Reshaping a minibinder against the glycerol-3-phosphate regulon repressor

This site on the glycerol-3-phosphate regulon repressor from Pseudomonadota posed a mixed chemical problem. Greasy side chains from a helix and several strands lay beside acidic and basic groups, so a binder had to cover the hydrocarbon without stranding a charge away from water. All structures and binding outcomes here were computed, and none were measured.

Target sequence: MKAGDAIVLDAGTTMIELARQITHLPLRVITSDLHIALFLSEFKQIEVTIIGGRIDDSSQSCIGDHGRRLLQTIWPDLAFVSCNGWDLEKGITAPTEEKAALKRDLMANARRRILLADSSKYGAWSLFNIAPLASLTDIVTDAHLPDKTREALETLSPQLIIAD

Starting binder, 91 residues: SAREKRRFLELLASIITDLAARMIRDESEGNEEAAEEAIERVREEEREVRRKLREVEESGEGDEEEAREKMYSEFEEWSADVAEILEEFRQ

Structure prediction before any mutation:
């Protein structure tokens, strides 16, 4: 497997939008999202792997131990993940243990671990921890993040990227 | 909004450029000069698409949908150019 061409895409509408922008590139895409997998399967330059398992009705994405075992055997170059809440102290979090476990594994072996997070979800948290913020390589958010919060985040190891 | 779309596409361009450079570098043994040239071409393409996206934002006042469609068109052309550079280097 060549380094540099494997990316992991989490589920969600932001990730669907990202997928639409990479269709010309000769990539390997690994995803748990059924819509992303089906969409990208139409493009011959992209090799798609779906992380199988039980379908979560709310996200229409696969969850469970089967997909997690696959993720533990691969070394992607990029992982893009989302979250239900993110916070300096509590890290990134999810509302169910199964979602948190999968998102943790989506990132675990990736060279770059990129969080795409709405600033409105900063300071919110759900019951289950995915990872501390310091374990990420990049955090992408928007300009509505308060200046005090932005300054605090800039002291952490992840690169903070403001997309406004 | 067109501004939000422009910034999102610029972010993707930066990330994809870094990825393309790594792909070229990983295959550069015995061909280091050509690899450096290919990487510089990809970086030049990133600078150009950023410029074009900003021009679309500046000229698209009043019609957000038209601006977004033009931005997608510019980005699509850019991604195809990057793919071509990768293909040419691998030959």
């Amino acid at each position: 497997m060549k380094a540099g061409d494997a990316i992991v895409l989490d589920a969600g509408t932001t990730m669907i939008e990202l997928a639409r922008q990479i269709t010309h590139l000769p990539l390997r895409v690994i995803t748990s999202d059924l819509h992303i997998a089906l969409f990208l399967s139409e493009f011959k330059q992209i090799e798609v792997t779906i992380i199988g398992g039980r379908i979560d009705d709310s996200s229409q994405s696969c969850i469970g131990d089967h997909g997690r075992r696959l993720l533990q055997t691969i070394w992607p170059d990029l992982a893009f993940v989302s979250c239900n809440g993110w916070d300096l102290e509590k890290g990134i979090t999810a509302p169910t243990e199964e979602k948190a476990a999968l998102k943790r594994d989506l990132m675990a072996n990736a060279r770059r671990r990129i969080l795409l997070a709405d600033s409105s979800k900063y300071g919110a948290w759900s019951l289950f921890n995915i990872a501390p913020l310091a374990s990420l390589t990049d955090i992408v958010t928007d300009a509505h993040l308060p200046d005090k919060t932005r300054e605090a985040l800039e002291t952490l190891s992840p690169q903070l990227i403001i997309a406004d | 909004s067109a501004r939000e779309k422009r910034r999102f596409l610029e972010l993707l361009a930066s990330i994809i450029t870094d990825l393309a450079a790594r792909m070229i570098r990983d295959e550069s043994e015995g061909n280091e000069e050509a690899a450096e040239e290919a990487i510089e071409r990809v970086r030049e393409e990133e600078r150009e698409v950023r410029r074009k996206l900003r021009e679309v934002e500046e000229s698209g006042e009043g019609d957000e949908e038209e601006a977004r469609e033009k931005m997608y068109s510019e980005f699509e052309e850019w991604s195809a150019d990057v793919a071509e550079i990768l293909e040419e280097f691998r030959q």

The binder met the target with helices 1 and 3. Each round tested mutations on the best design so far, which I call the working design.

Round 1 was R7K/E76D. Binder Arg7 had rested on target Ala163 and Asp164, and binder Glu76 had hydrogen-bonded to target His24. The pair was predicted to bind much more tightly than the start and became the working design. Both replacements kept those contacts, while binder Ala80 and Ala83 now also met His24. The shorter acid may have drawn helix 3 closer, though this round could not separate the two mutations.

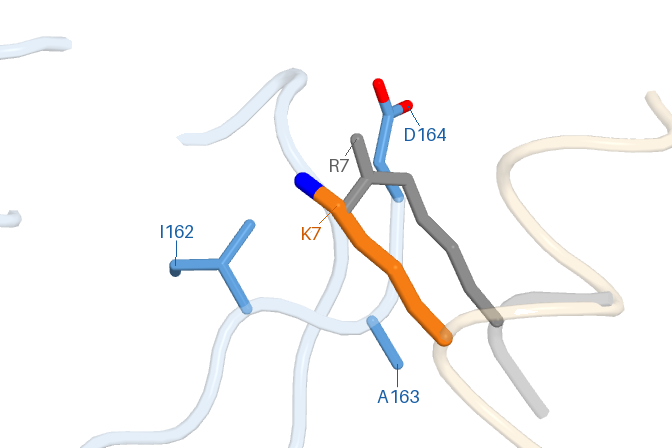
R7K beside target Ile162, Ala163 and Asp164, with the old side chain gray, the new one orange and target residues blue. In every panel, a dashed line is a polar contact in that particular model; the text goes by what most predictions agree on, which may be fewer bonds.

Round 2 tried E27F/D76G/A80H. Binder Glu27 had touched target Lys2, while binder Asp76 and Ala80 had engaged target His24. With these mutations, expected affinity fell sharply, and they were dropped. Phe27 still met Lys2, but Gly76 and His80 hardly reached His24. Losing that hold was a plausible cause, although removing an acid near a lysine could also have hurt.

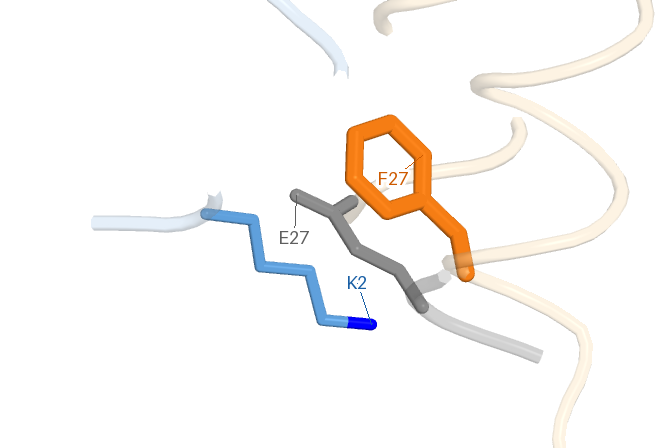
E27F beside target Lys2.

Round 3 made L11W, where the binder's leucine had lain against target Val140 and Ile161. The mutation was predicted to strengthen binding and was carried forward. The tryptophan kept both partners, added target Ile114 and Asp138, and hydrogen-bonded to the latter. Its broad ring probably covered these hydrophobic strands better, outweighing a lost salt bridge between binder Lys5 and target Glu17.

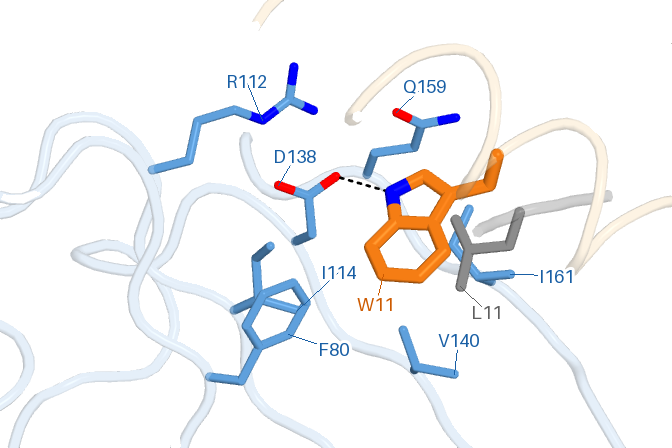
L11W among target Phe80, Ile114, Asp138, Val140 and Ile161.

Round 4 tested E4I. Binder Glu4 had touched target Ala143, Ile162 and Asp164, close to the last one's negative charge. The thing to know about E4I is that it left predicted binding about the same, so it was not kept. Ile4 met only target Ala163. Any relief from repulsion may have been offset by lost contacts, or this spot simply mattered little.

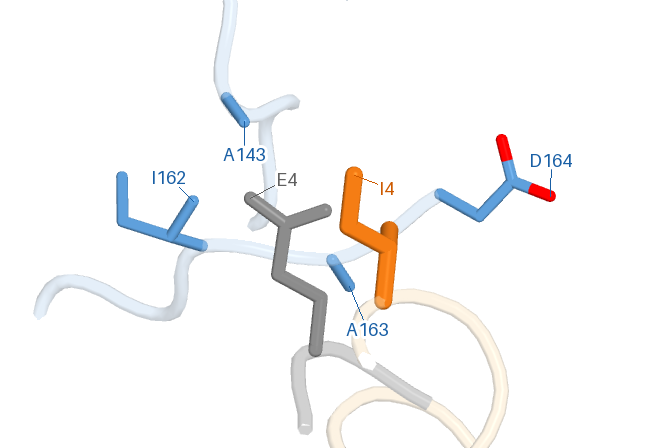
E4I near target Ala143, Ile162, Ala163 and Asp164.

Round 5 brought I16F/L19K. Binder Ile16 had touched target Leu25, and binder Leu19 had touched target Leu27 and Asp77. As modelled, the pair appeared to leave binding essentially unaffected, and the working design stood. Phe16 reached into a hydrophobic cluster including target Ile7, Ile22, Leu78 and Phe80, while Lys19 formed a salt bridge with Asp77. Binder Trp11, however, lost target Asp138. The cost of partly burying a lysine might have cancelled the gains, but neither mutation was tested alone.

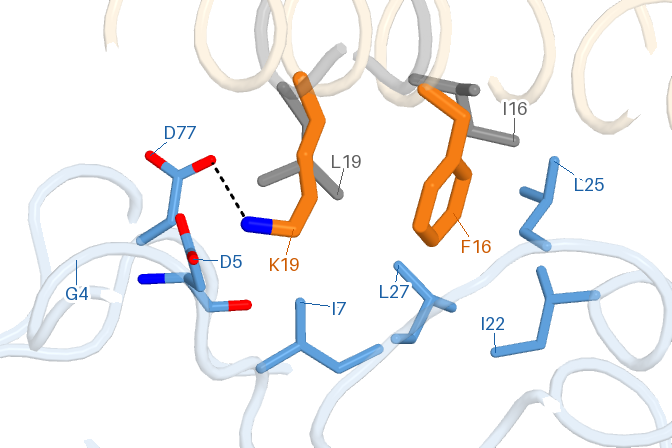
I16F/L19K with target Asp5, Ile7, Ile22, Leu25, Leu27 and Asp77.

Round 6 was I16V/D18E/M23Q. Binder Ile16 had met target Leu25, binder Asp18 had paired with target Arg112, and binder Met23 had lain on target Asp5, Pro26 and Leu27. This variant was predicted to bind far more loosely than the working design and was discarded. Val16 and Glu18 kept their partners, and Gln23 hydrogen-bonded to the Pro26 backbone. Valine's smaller size and lower helix propensity were possible culprits, but the contacts did not explain so large a drop.

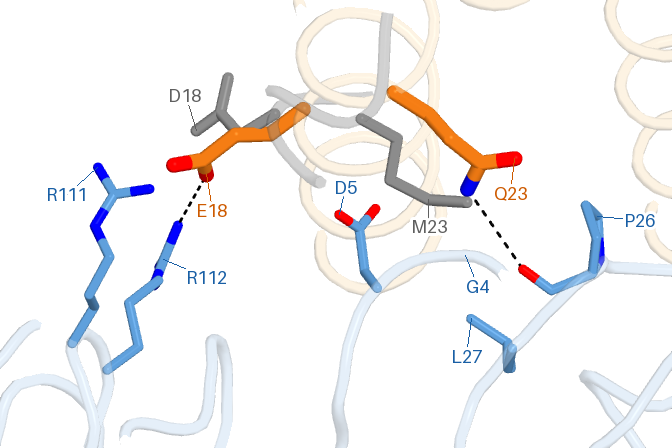
D18E and M23Q with target Gly4, Asp5, Pro26, Leu27, Arg111 and Arg112.

Round 7 made V82K, replacing a binder valine that had sat against target Leu25. When the binder carried it, computed affinity fell steeply, so valine stayed. The complex could not be modelled reliably, leaving no contacts to interpret. A charged side chain was probably ill suited to this hydrophobic spot.

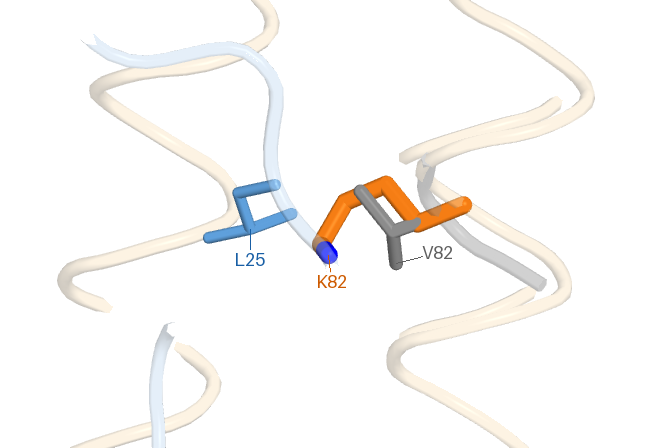
V82K beside target Leu25.

Round 8 combined F8V/W11K/Y72N. Binder Phe8 had touched target Val140 and Ala163, binder Trp11 had covered the strand patch around target Ile114, and binder Tyr72 had rested on target Gln21. The combination was predicted to weaken binding and was set aside. Val8 and Asn72 scarcely touched the target. Lys11 formed a salt bridge with target Asp138 and a hydrogen bond with target Gln159, but sat near the positive charge of target Arg112. Those bonds apparently could not make up for three missing aromatic rings.

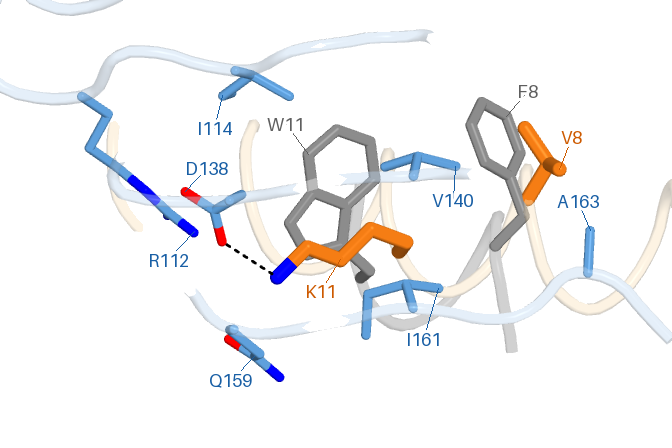
F8V and W11K near target Arg112, Ile114, Asp138, Val140, Gln159, Ile161 and Ala163.

Round 9 tried E4K, again replacing the binder glutamate beside target Ala143, Ile162 and Asp164. The point about this charge reversal is that it left the predicted interaction roughly unchanged, and it was not adopted. Lys4 touched Asp164 without forming a salt bridge. With acidic, hydrophobic and basic residues all faring alike, position 4 seemed peripheral.

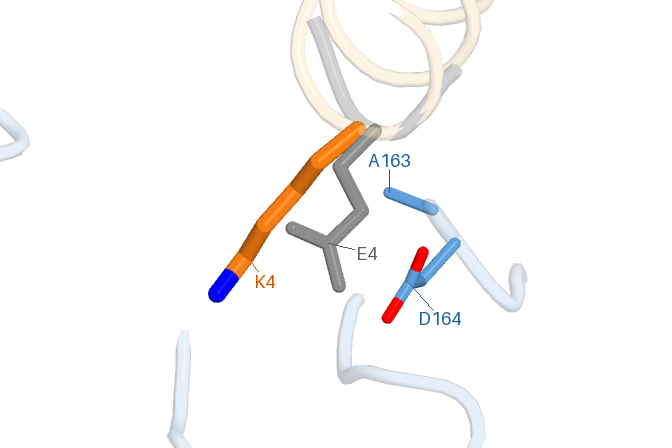
E4K near target Ala163 and Asp164, with the old binder laid onto the new pose.

Round 10 tested I16Y, at the binder isoleucine that touched target Leu25. In the model it appeared to impair binding severely, and isoleucine was retained. Tyr16 reached target Ile22, Leu25 and Leu78, while binder Met23 lost target Leu27 and binder Ala83 lost Leu25. Since phenylalanine had been tolerated alongside L19K, burying the hydroxyl seemed a likelier problem than size alone.

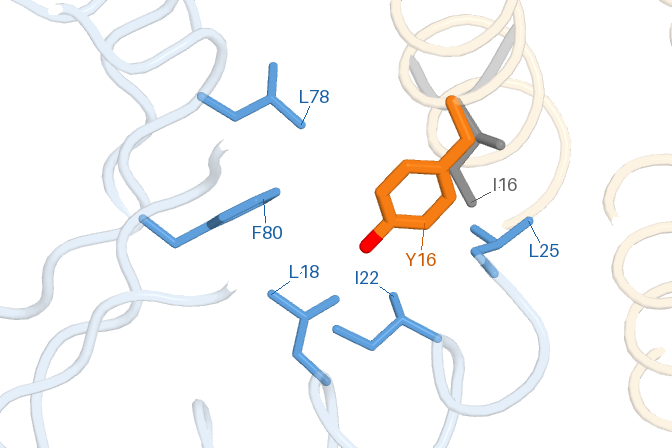
I16Y among target Leu18, Ile22, Leu25, Leu78 and Phe80.

Round 11 was F8Y/M23Q/D26A. Binder Phe8 had touched target Val140 and Ala163, binder Met23 had covered target Asp5, Pro26 and Leu27, and binder Asp26 had only grazed target Ala3 and Gly4. The variant was predicted to bind more tightly and became the working design. Tyr8 kept Ala163, Ala26 settled against Ala3, and Gln23 hydrogen-bonded to the backbones of Gly4 and Pro26. An amide and a small neighbor plausibly suited these loops, but no single mutation could be credited, and M23Q had also been part of the round 6 loss.

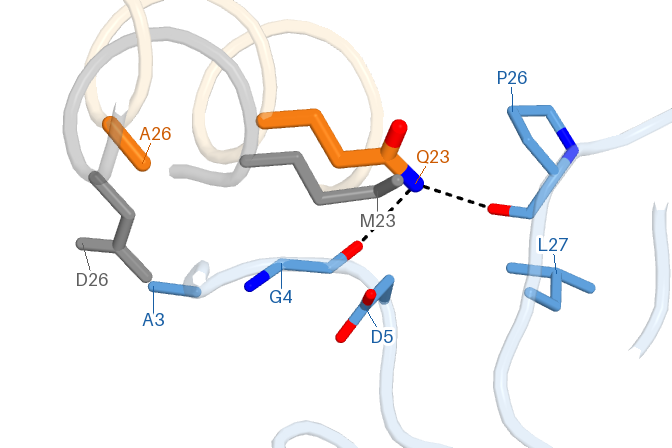
M23Q and D26A with target Ala3, Gly4, Asp5, Pro26 and Leu27.

Round 12 made W11M/Y72S. Binder Trp11 had by then been lying on target Phe80, Ile114, Val140 and Ile161, while binder Tyr72 touched target Gln21 and hydrogen-bonded to target Glu17. With both replaced, expected affinity plunged, and the pair was rejected. No dependable pose emerged. The smaller side chains probably left too much surface uncovered, though their shares of the loss were unknown.

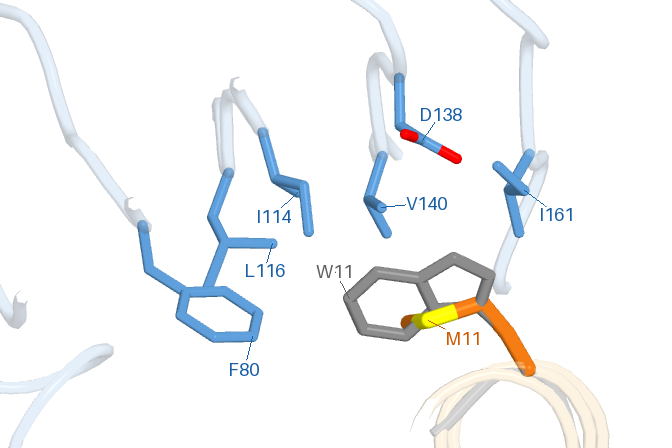
W11M near target Phe80, Ile114, Val140 and Ile161, with the variant laid onto the earlier design's pose.

Round 13 tried R90F, at a binder arginine that had only brushed target Pro26. It was predicted to weaken binding and was left out. Phe90 gained target Ala3, but binder Gln23 lost its bond to the Pro26 backbone and binder Leu19 lost target Gly4. The ring may have disturbed the fit against these loops.

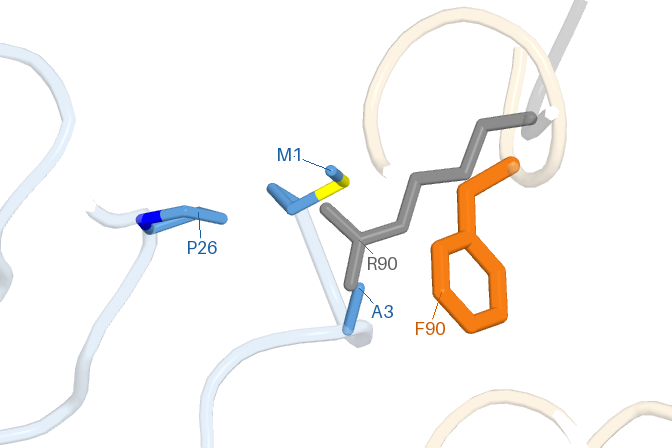
R90F near target Met1, Ala3 and Pro26.

Round 14 tested A26L, where the binder's alanine had sat on target Ala3. What mattered about A26L was that it greatly weakened the predicted interaction, so alanine remained. Leu26 met target Lys2 instead, binder Gln23 lost its bond to the target Gly4 backbone, and binder Leu19 lost Gly4 and target Leu78. The extra bulk probably pushed helix 1 and the loop apart.

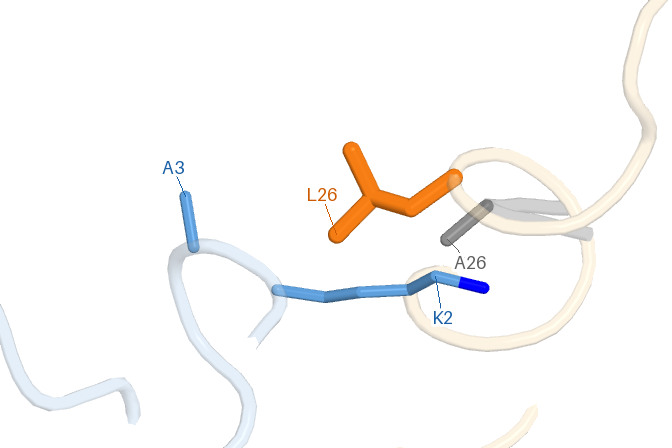
A26L beside target Lys2 and Ala3.

Round 15 made D76E, undoing the change that had placed a binder aspartate in a hydrogen bond with target His24. As modelled, it appeared to impair binding heavily, and aspartate was kept. Glu76 hardly contacted His24, and binder Ala83 lost that residue too. Glutamate had made the bond in the starting design, so the shorter acid's advantage probably lay in letting helix 3 sit close. This also suggested that E76D had contributed in round 1.

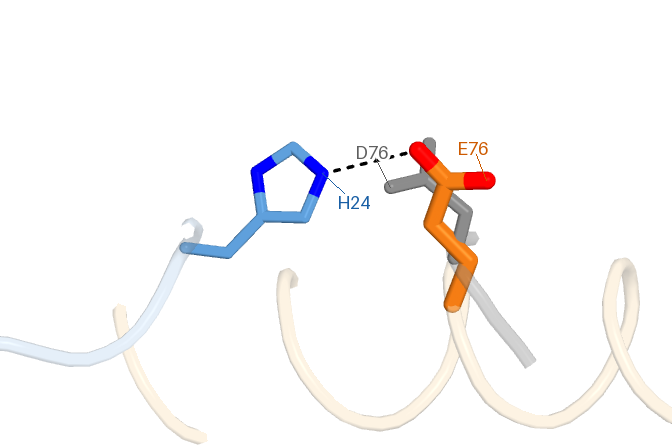
D76E beside target His24.

The best design overall came from round 11 and carried R7K/F8Y/L11W/M23Q/D26A/E76D. It was predicted to bind far better than the start, with a confidently modelled interface.

Final binder: SAREKRKYLEWLASIITDLAARQIRAESEGNEEAAEEAIERVREEEREVRRKLREVEESGEGDEEEAREKMYSEFDEWSADVAEILEEFRQ

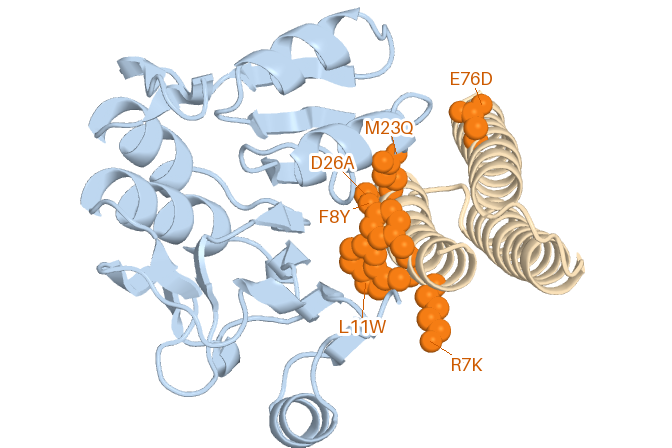
The whole final complex, with the target pale blue, the binder pale orange and side chains that differ from the start as orange spheres.

For this target, the predictions favored a hydrophobic center: tryptophan at binder position 11 over target Phe80, Ile114, Val140 and Ile161, with binder Ile16 and Val82 on target Leu25. Binder Leu12, Ile15 and Leu19 filled out that face, though none was varied alone. At the edges, they favored a short acid at position 76 for target His24 and a small residue at 26 against target Ala3. With less certainty, they supported glutamine at 23 for the loop backbones and tyrosine at 72 for target Glu17 and Gln21, while position 4 was permissive. They argued against lysine at 82, tyrosine at 16, bulky hydrophobes at 26 or 90, a longer acid at 76, and shrinking the aromatics at 11 and 72 together.